Designing a nanobody against the MSS4-like protein of Sarcoptes scabiei

How can a binder cover nonpolar side chains while satisfying the charges and backbone groups beside them? That is the problem posed by this site, a patch of strands and loops on the scabies mite's MSS4-like guanine nucleotide exchange factor. All structures and outcomes here come from computation, not experiment.

Target: MAEPEEICEDPPLKFEVNDAGKNAINVYCKIPGCKSLVFLADCALLEQYERVLPIDKTETLVKRFWRIDNMYQFENVSFTQEADTKDGKIKYLACCDCEYGPIGFQDLDTKICYVACDRVCYADCSSR

Starting nanobody: QVQLQESGGGLVQPGGSLTLSCAASGYSISRRSMGWFRQAPGKENEGVAAINRYDGSTTYADSVKGRFTISRDNAKDTVYLRMNSLKPEDTAIYYCASIIILSDNDFIFFYWGQGTQVTVSS

Co-folded model of the target and the binder:
């Protein structure tokens, strides 16, 4: 009997993926009261992808990302200056309204953007 | 279009004072962490002072603690660096930047200003 997959601690993942493997609902800034829309439903593929991202004086291994190949699909995101990391040159992503971040990064070789699934909020964020 | 523009640099004698200003346009400074950075001739860029977006807390490089003060006026979208007891080693181009503060010495940058020259000469 196969062991169940590790249950995601973040319940929004149950609502996050449609039949095409894309975000099922809109994605918003995680900061309470900000309400900035990062991208609309059906824009980003869920991808298992391991990358260390900084946050709050630490570096945290992130294992799940929303992948966006076309930067024009973002509604409200800021790109930082280039940063050199051990995995290559990137720009970090942050909420353009409140500067919460980094919420993800853009790989400068491929131009593909990745948004950490646990650094954003989903359509239910106004109830927070 | 976001723009950061520094002013207030100049020539000053050792022990003197200057106040630098960084004005923001197209950008709400009240929602941003801000910092001052400097580059002396032939040296790498170094952080001088930063102010946190959430609580207004400040951090300083050890070389400027007690002499420099970062502050801001959110109504004017302006950040300041008050520099007292200036020394020749403070000679540099000073830049303001909007940032994410990760730690006292570790920042992620969004926008840089154009820079203003400060020269401390006896």
């Amino acid at each position: 009997m196969a062991e169940p997959e590790e249950i995601c601690e973040d319940p929004p993942l149950k609502f996050e993926v449609n039949d095409a493997g894309k975000n099922a609902i809109n994605v918003y800034c995680k900061i309470p009261g900000c309400k900035s829309l990062v991208f609309l439903a059906d824009c980003a593929l869920l991808e298992q992808y391991e990358r260390v991202l900084p946050i709050d004086k630490t570096e945290t291994l992130v294992k799940r990302f929303w992948r966006i190949d076309n930067m024009y699909q973002f509604e409200n995101v800021s790109f930082t200056q280039e940063a050199d990391t051990k995995d290559g040159k990137i720009k970090y992503l942050a909420c353009c309204d409140c500067e919460y971040g980094p919420i993800g990064f853009q790989d400068l070789d491929t131009k593909i953007c990745y948004v950490a699934c646990d650094r954003v909020c989903y359509a239910d964020c106004s109830s927070r | 279009q976001v723009q950061l523009q520094e002013s207030g640099g100049g020539l000053v004698q050792p022990g003197g004072s200057l106040t630098l200003s960084c004005a923001a346009s197209g950008y709400s400074i009240s929602r941003r962490s801000m910092g001052w950075f400097r580059q002396a001739p032939g040296k790498e860029n170094e952080g001088v002072a930063a102010i946190n977006r959430y609580d207004g807390s400040t951090t300083y490089a050890d070389s400027v603690k007690g002499r420099f003060t970062i502050s801001r006026d959110n109504a004017k979208d302006t950040v300041y660096l008050r520099m007292n007891s200036l020394k020749p080693e403070d000679t540099a181009i000073y830049y303001c930047a909007s940032i994410i503060i990760l730690s006292d010495n570790d920042f992620i940058f969004f926008y840089w200003g154009q820079g203003t020259q400060v020269t401390v000469s006896s």

Numbering is sequential along each chain. Each candidate carries nanobody mutations and is compared with the parent, the best design so far.

1. Ile99→Val, Leu102→Arg and Phe110→Leu alter CDR3. Ile99 grazes target Glu99, Leu102 touches Pro54 and Lys57, and Phe110 lies against Ser78, Phe79, Thr80, Ala94 and Glu99. Is this a downgrade? Prediction: yes. No reliable pose emerges. Burying a charge or shrinking the ring could be costly, but the effects cannot be separated.

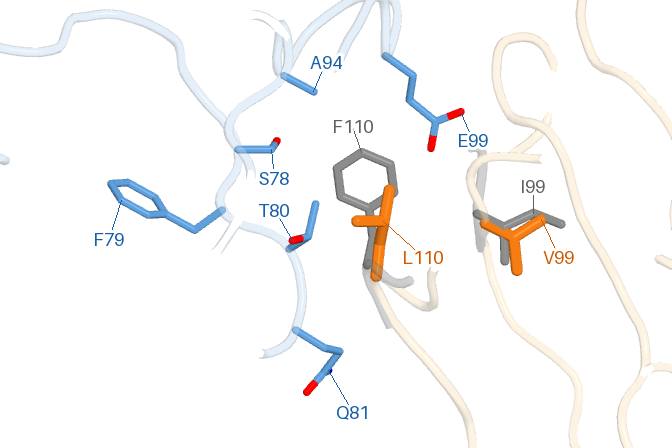
Phe110→Leu and Ile99→Val overlaid on the parent's pose near target Phe79, Ala94 and Glu99, with old side chains gray, new ones orange and target residues blue. In every panel, a dashed line is a polar contact in that particular model; the discussion ignores those that don't recur across predictions.

2. Tyr27→Val replaces a CDR1 residue hydrogen-bonded to target Glu99, and Ile108→Phe replaces CDR3's contact with Thr80, Tyr92 and Pro102. Would you keep this candidate? Prediction: drop it; binding suffers. Its placement is uncertain. Valine lacks the hydroxyl, and phenylalanine may crowd the target.

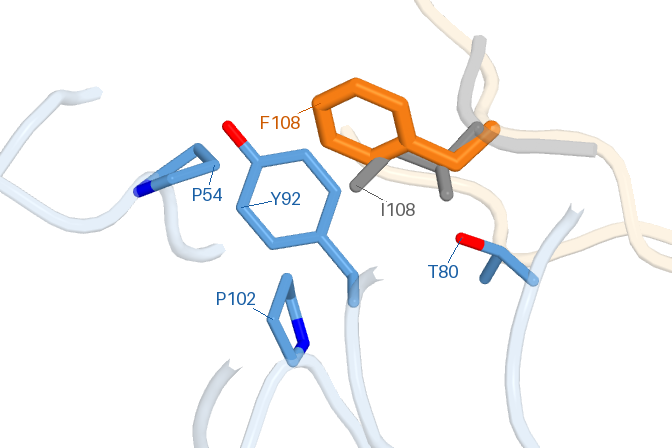
Ile108→Phe near target Thr80, Tyr92 and Pro102.

3. Phe110→Tyr adds a hydroxyl to the ring resting on target Phe79, Ala94 and their neighbours. Is complex formation favoured or disfavoured? Prediction: disfavoured. The model finds no convincing pose. With nothing else mutated, this suggests the hydroxyl lacks room or a polar partner.

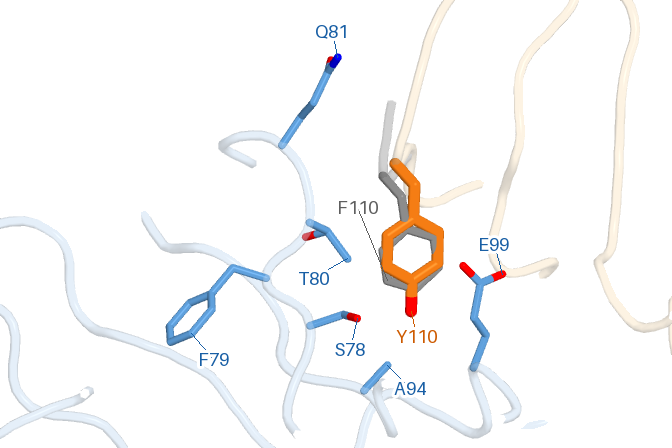
Phe110→Tyr near target Ser78, Phe79 and Ala94.

4. Phe109→His and Phe110→Lys replace adjacent CDR3 rings, both on residues whose backbones hydrogen-bond to target Gln81. What is the binding outcome? Prediction: a reduction. The binding geometry is unresolved. Lysine plausibly suits a surface that accommodates phenylalanine poorly, though histidine may contribute.

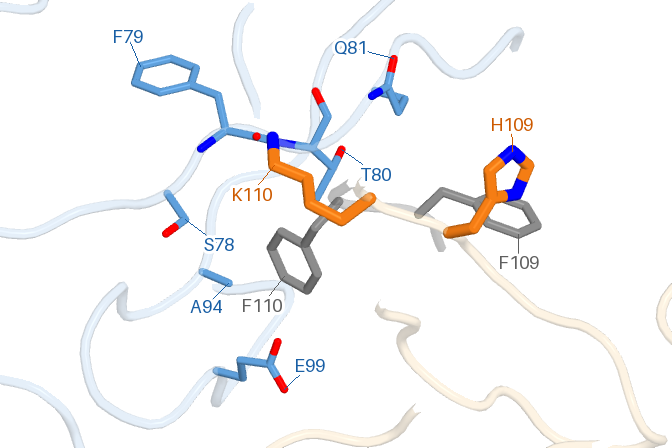
Phe110→Lys and Phe109→His overlaid on the parent's pose near target Phe79, Gln81 and Ala94.

5. Ile108→Ala trims the side chain touching target Thr80, Tyr92 and Pro102. Should we consider this a downgrade? Prediction: no, a large upgrade, and the new parent. Ala108 still reaches Thr80 and Tyr92, while binder Ile100 gains Thr80 and Pro102. Some contacts elsewhere lapse, including binder Trp112's with Gln81. The smaller residue probably lets CDR3 settle more snugly.

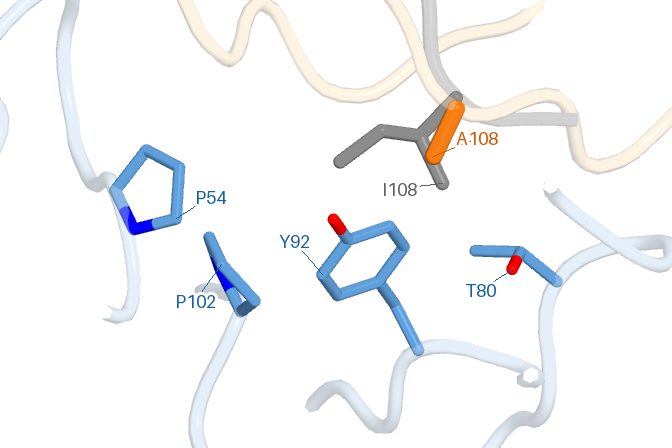
Ile108→Ala near target Thr80, Tyr92 and Pro102.

6. Tyr27→Thr removes a ring that touches and hydrogen-bonds to target Glu99, while Ile100→Phe enlarges CDR3's contact with Thr80, Gly101 and Pro102. Keep or drop? Prediction: drop it; binding suffers badly. Thr27 makes no lasting contact. Phe100 adds Tyr92 and Ala94, but binder Leu102 loses its backbone bond to Lys57 and its contact with Pro102. The larger ring may displace its neighbours, though either mutation could be responsible.

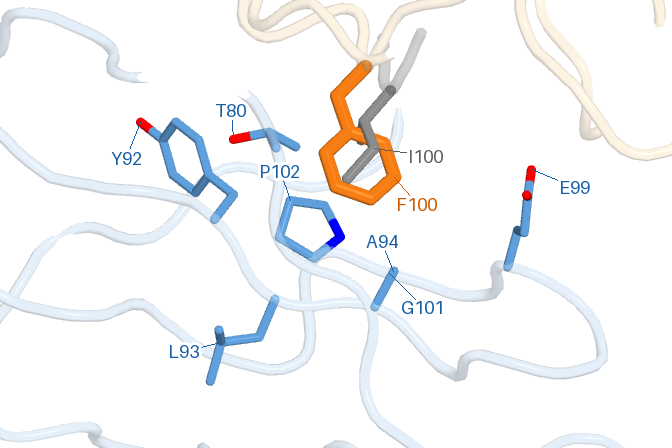
Ile100→Phe near target Thr80, Tyr92, Ala94 and Pro102.

7. Arg53→Ser, Ile100→Leu and Phe109→Pro come together. Arg53, in CDR2, hydrogen-bonds to target Cys98's backbone, Ile100 touches Thr80, Gly101 and Pro102, and Phe109 pairs backbones with Gln81. Is the complex favoured or disfavoured? Prediction: neither, so the parent stays. Leu100 adds Tyr92 and Pro109 preserves the backbone bond, but Ser53 disengages and binder Tyr27 loses Glu99. Gains and losses may cancel.

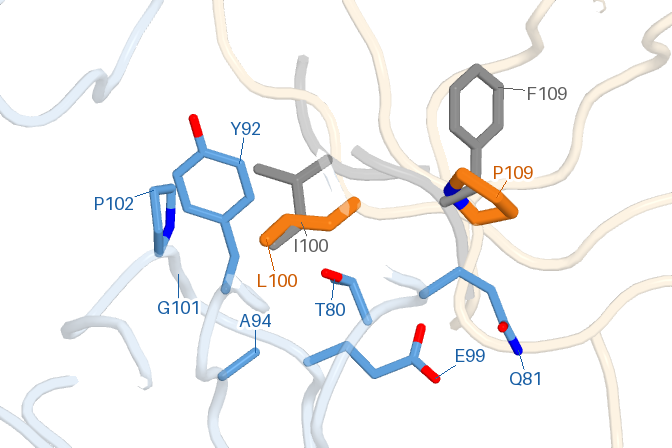
Ile100→Leu and Phe109→Pro near target Thr80, Gln81 and Tyr92.

8. Arg32→Gly removes CDR1's salt bridge to target Glu99, and Leu102→Tyr enlarges the residue against Pro54, Tyr92 and Pro102. What happens to binding? Prediction: a large reduction. No dependable pose remains. Losing the charge pair and crowding a nonpolar patch are both plausible causes.

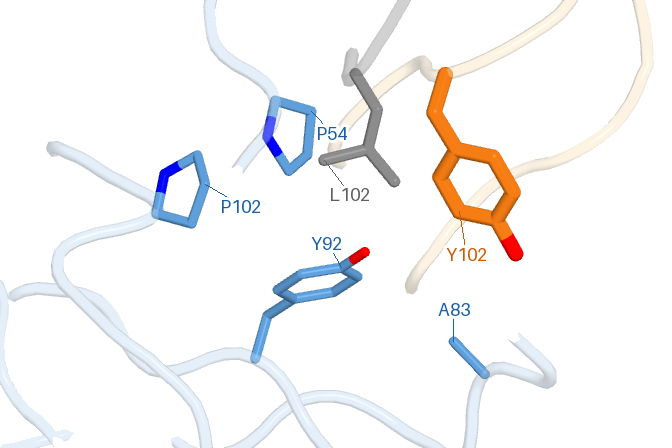
Leu102→Tyr near target Pro54, Tyr92 and Pro102.

9. Arg31→Lys and Met34→Phe change CDR1 residues without stable target contacts, and Ile100→Leu reshapes the one on Thr80, Gly101 and Pro102. Is this a step down? Prediction: no, an upgrade, and all are carried forward. Leu100 again adds Tyr92, Lys31 brushes Cys98, and binder Arg53 gains target Tyr100. Phe34 stays off the target. Better nonpolar packing is plausible, but no mutation earns sole credit.

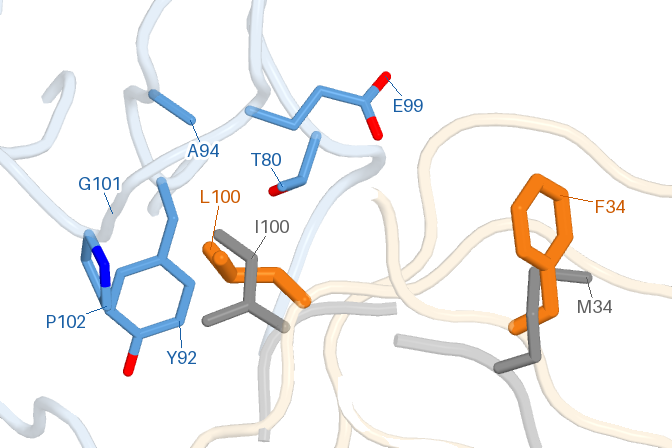
Ile100→Leu and Met34→Phe, with target Thr80, Tyr92 and Pro102.

10. Tyr27→Asn replaces a residue now only skimming target Glu99, and Phe109→Leu alters the one paired with Gln81's backbone. Would you keep it? Prediction: drop it; binding falls sharply. Asn27 has no persistent contact and binder Ala108 loses Tyr92, yet Leu109 retains the backbone bond and also leans on Gln81. These modest changes do not explain so large a loss.

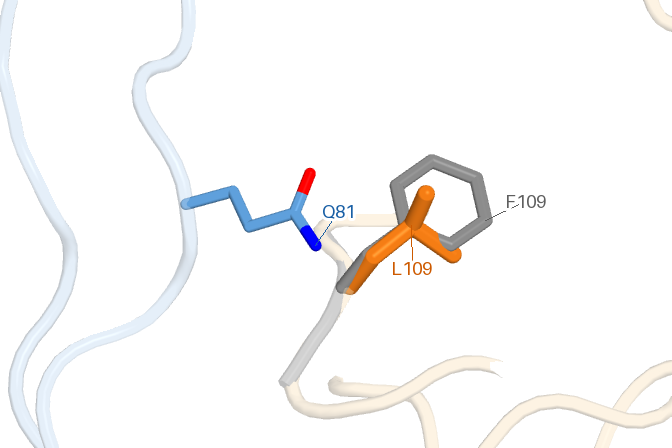
Phe109→Leu beside target Gln81.

11. Arg32→Lys replaces a side chain that salt-bridges target Glu99 and hydrogen-bonds to the Cys96 and Asp97 backbones. Ala108→Ile restores bulk against Thr80 and Tyr92. Is complex formation favoured? Prediction: strongly disfavoured, with no trustworthy pose. Isoleucine undoes an earlier gain, and lysine, though positive, may not reproduce arginine's spread of hydrogen bonds.

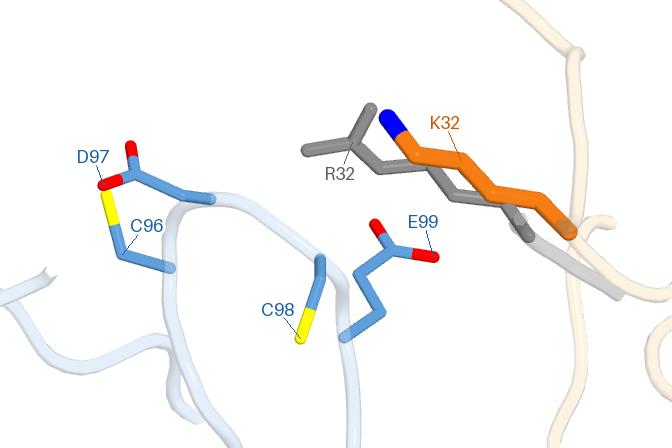
Arg32→Lys near target Cys96, Asp97 and Glu99.

12. Arg53→Ser and Tyr54→Arg move a positive charge along CDR2. Both old residues touch target Tyr100, with Arg53 hydrogen-bonding to Cys98's backbone and Tyr54 to Asp56. What is the effect on binding? Prediction: an improvement, giving a new parent. Ser53 only grazes Cys98, while Arg54 rests on target Ile31 and Tyr100. The charge may sit better near acidic Asp56, though no salt bridge appears in this model.

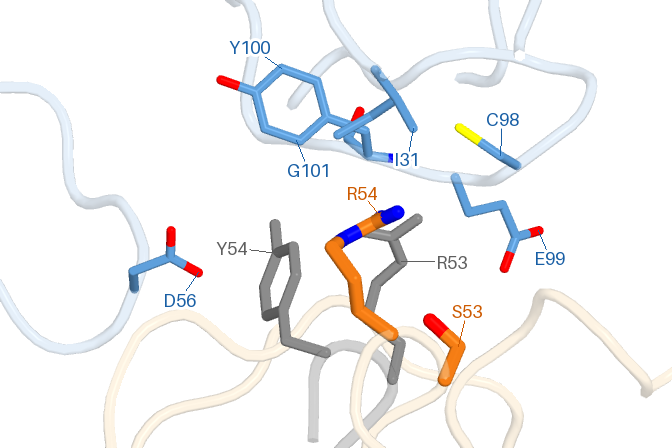
Tyr54→Arg and Arg53→Ser near target Ile31, Asp56, Cys98 and Tyr100.

13. Ala108→Val adds a branch against target Thr80 and Tyr92. Does this count as a downgrade? Prediction: yes, and the parent stays. Valine keeps those contacts, but binder Phe110 loses its backbone bond to Gln81, and Tyr27 its bond to Glu99. Even modest bulk seems to disturb the fit.

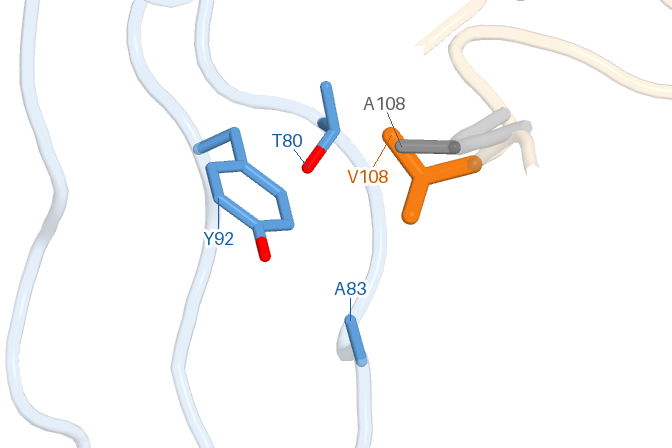
Ala108→Val near target Thr80, Ala83 and Tyr92.

14. Asn52→Asp in CDR2 and Asn105→Thr in CDR3 replace residues with no regular hold on the target. Keep or drop? Prediction: keep it; binding improves, and this becomes the parent. Asp52 just reaches target Lys57, Thr105 makes no stable contact, and binder Tyr27's bond to Glu99 disappears. Charge attraction may help, but the contacts explain little.

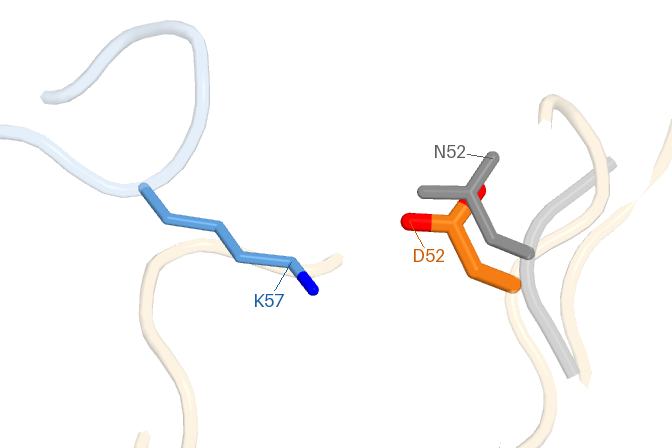
Asn52→Asp near target Lys57.

15. Ala108→Val is tried in this parent, where alanine still touches target Thr80 and Tyr92. Is the complex favoured or disfavoured? Prediction: disfavoured, so alanine stays. Valine adds Ala83 and binder Phe109 packs against Gln81. The extra contacts do not account for the loss, which again suggests a preference for a small side chain.

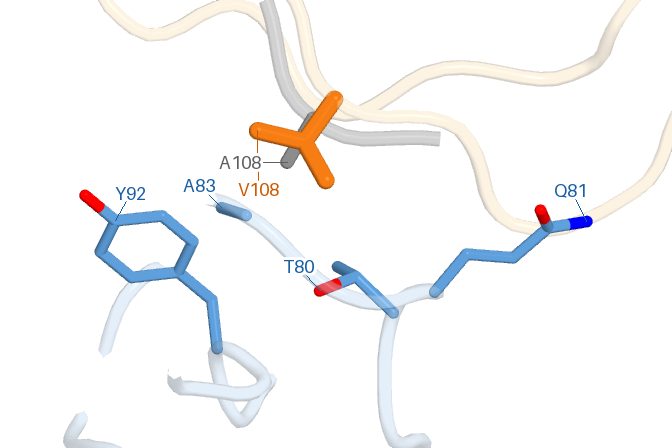
Ala108→Val near target Thr80, Gln81, Ala83 and Tyr92.

Candidate 14 is best overall, with a confidently modelled interface and far better predicted binding than the start. It carries Arg31→Lys, Met34→Phe, Asn52→Asp, Arg53→Ser, Tyr54→Arg, Ile100→Leu, Asn105→Thr and Ile108→Ala.

Final nanobody: QVQLQESGGGLVQPGGSLTLSCAASGYSISKRSFGWFRQAPGKENEGVAAIDSRDGSTTYADSVKGRFTISRDNAKDTVYLRMNSLKPEDTAIYYCASILILSDTDFAFFYWGQGTQVTVSS

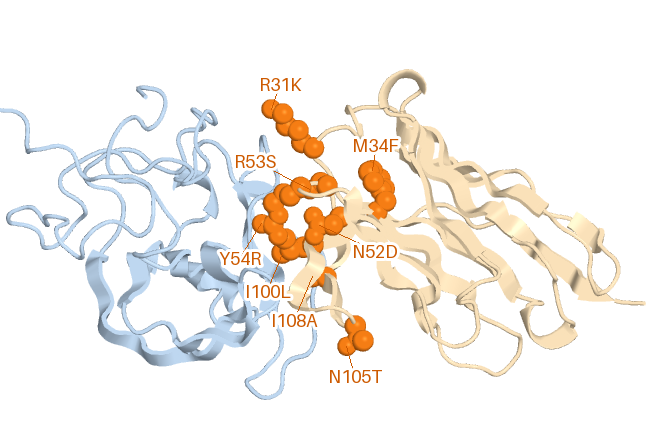
The final complex, with the target pale blue, the binder pale orange and side chains differing from the start as orange spheres.

What does this target want? The predictions favour a closely fitted, nonpolar CDR3: leucines at binder positions 100 and 102 against target Tyr92 and Pro102, alanine at 108 against Thr80 and Tyr92, and phenylalanine at 110 against Phe79 and Ala94. The backbones of binder residues 109 and 110 bond to Gln81. Around this core, the final model pairs binder Arg32 with target Glu99, Arg54 with Asp56, and Asp104 with Lys57.

The clearest things to avoid are extra bulk at binder position 108 and a hydroxyl on Phe110. Aromatic rings at 100 or 102 and replacements of Tyr27 or Arg32 also fare poorly in the predictions, but only alongside other mutations, so those warnings are less certain.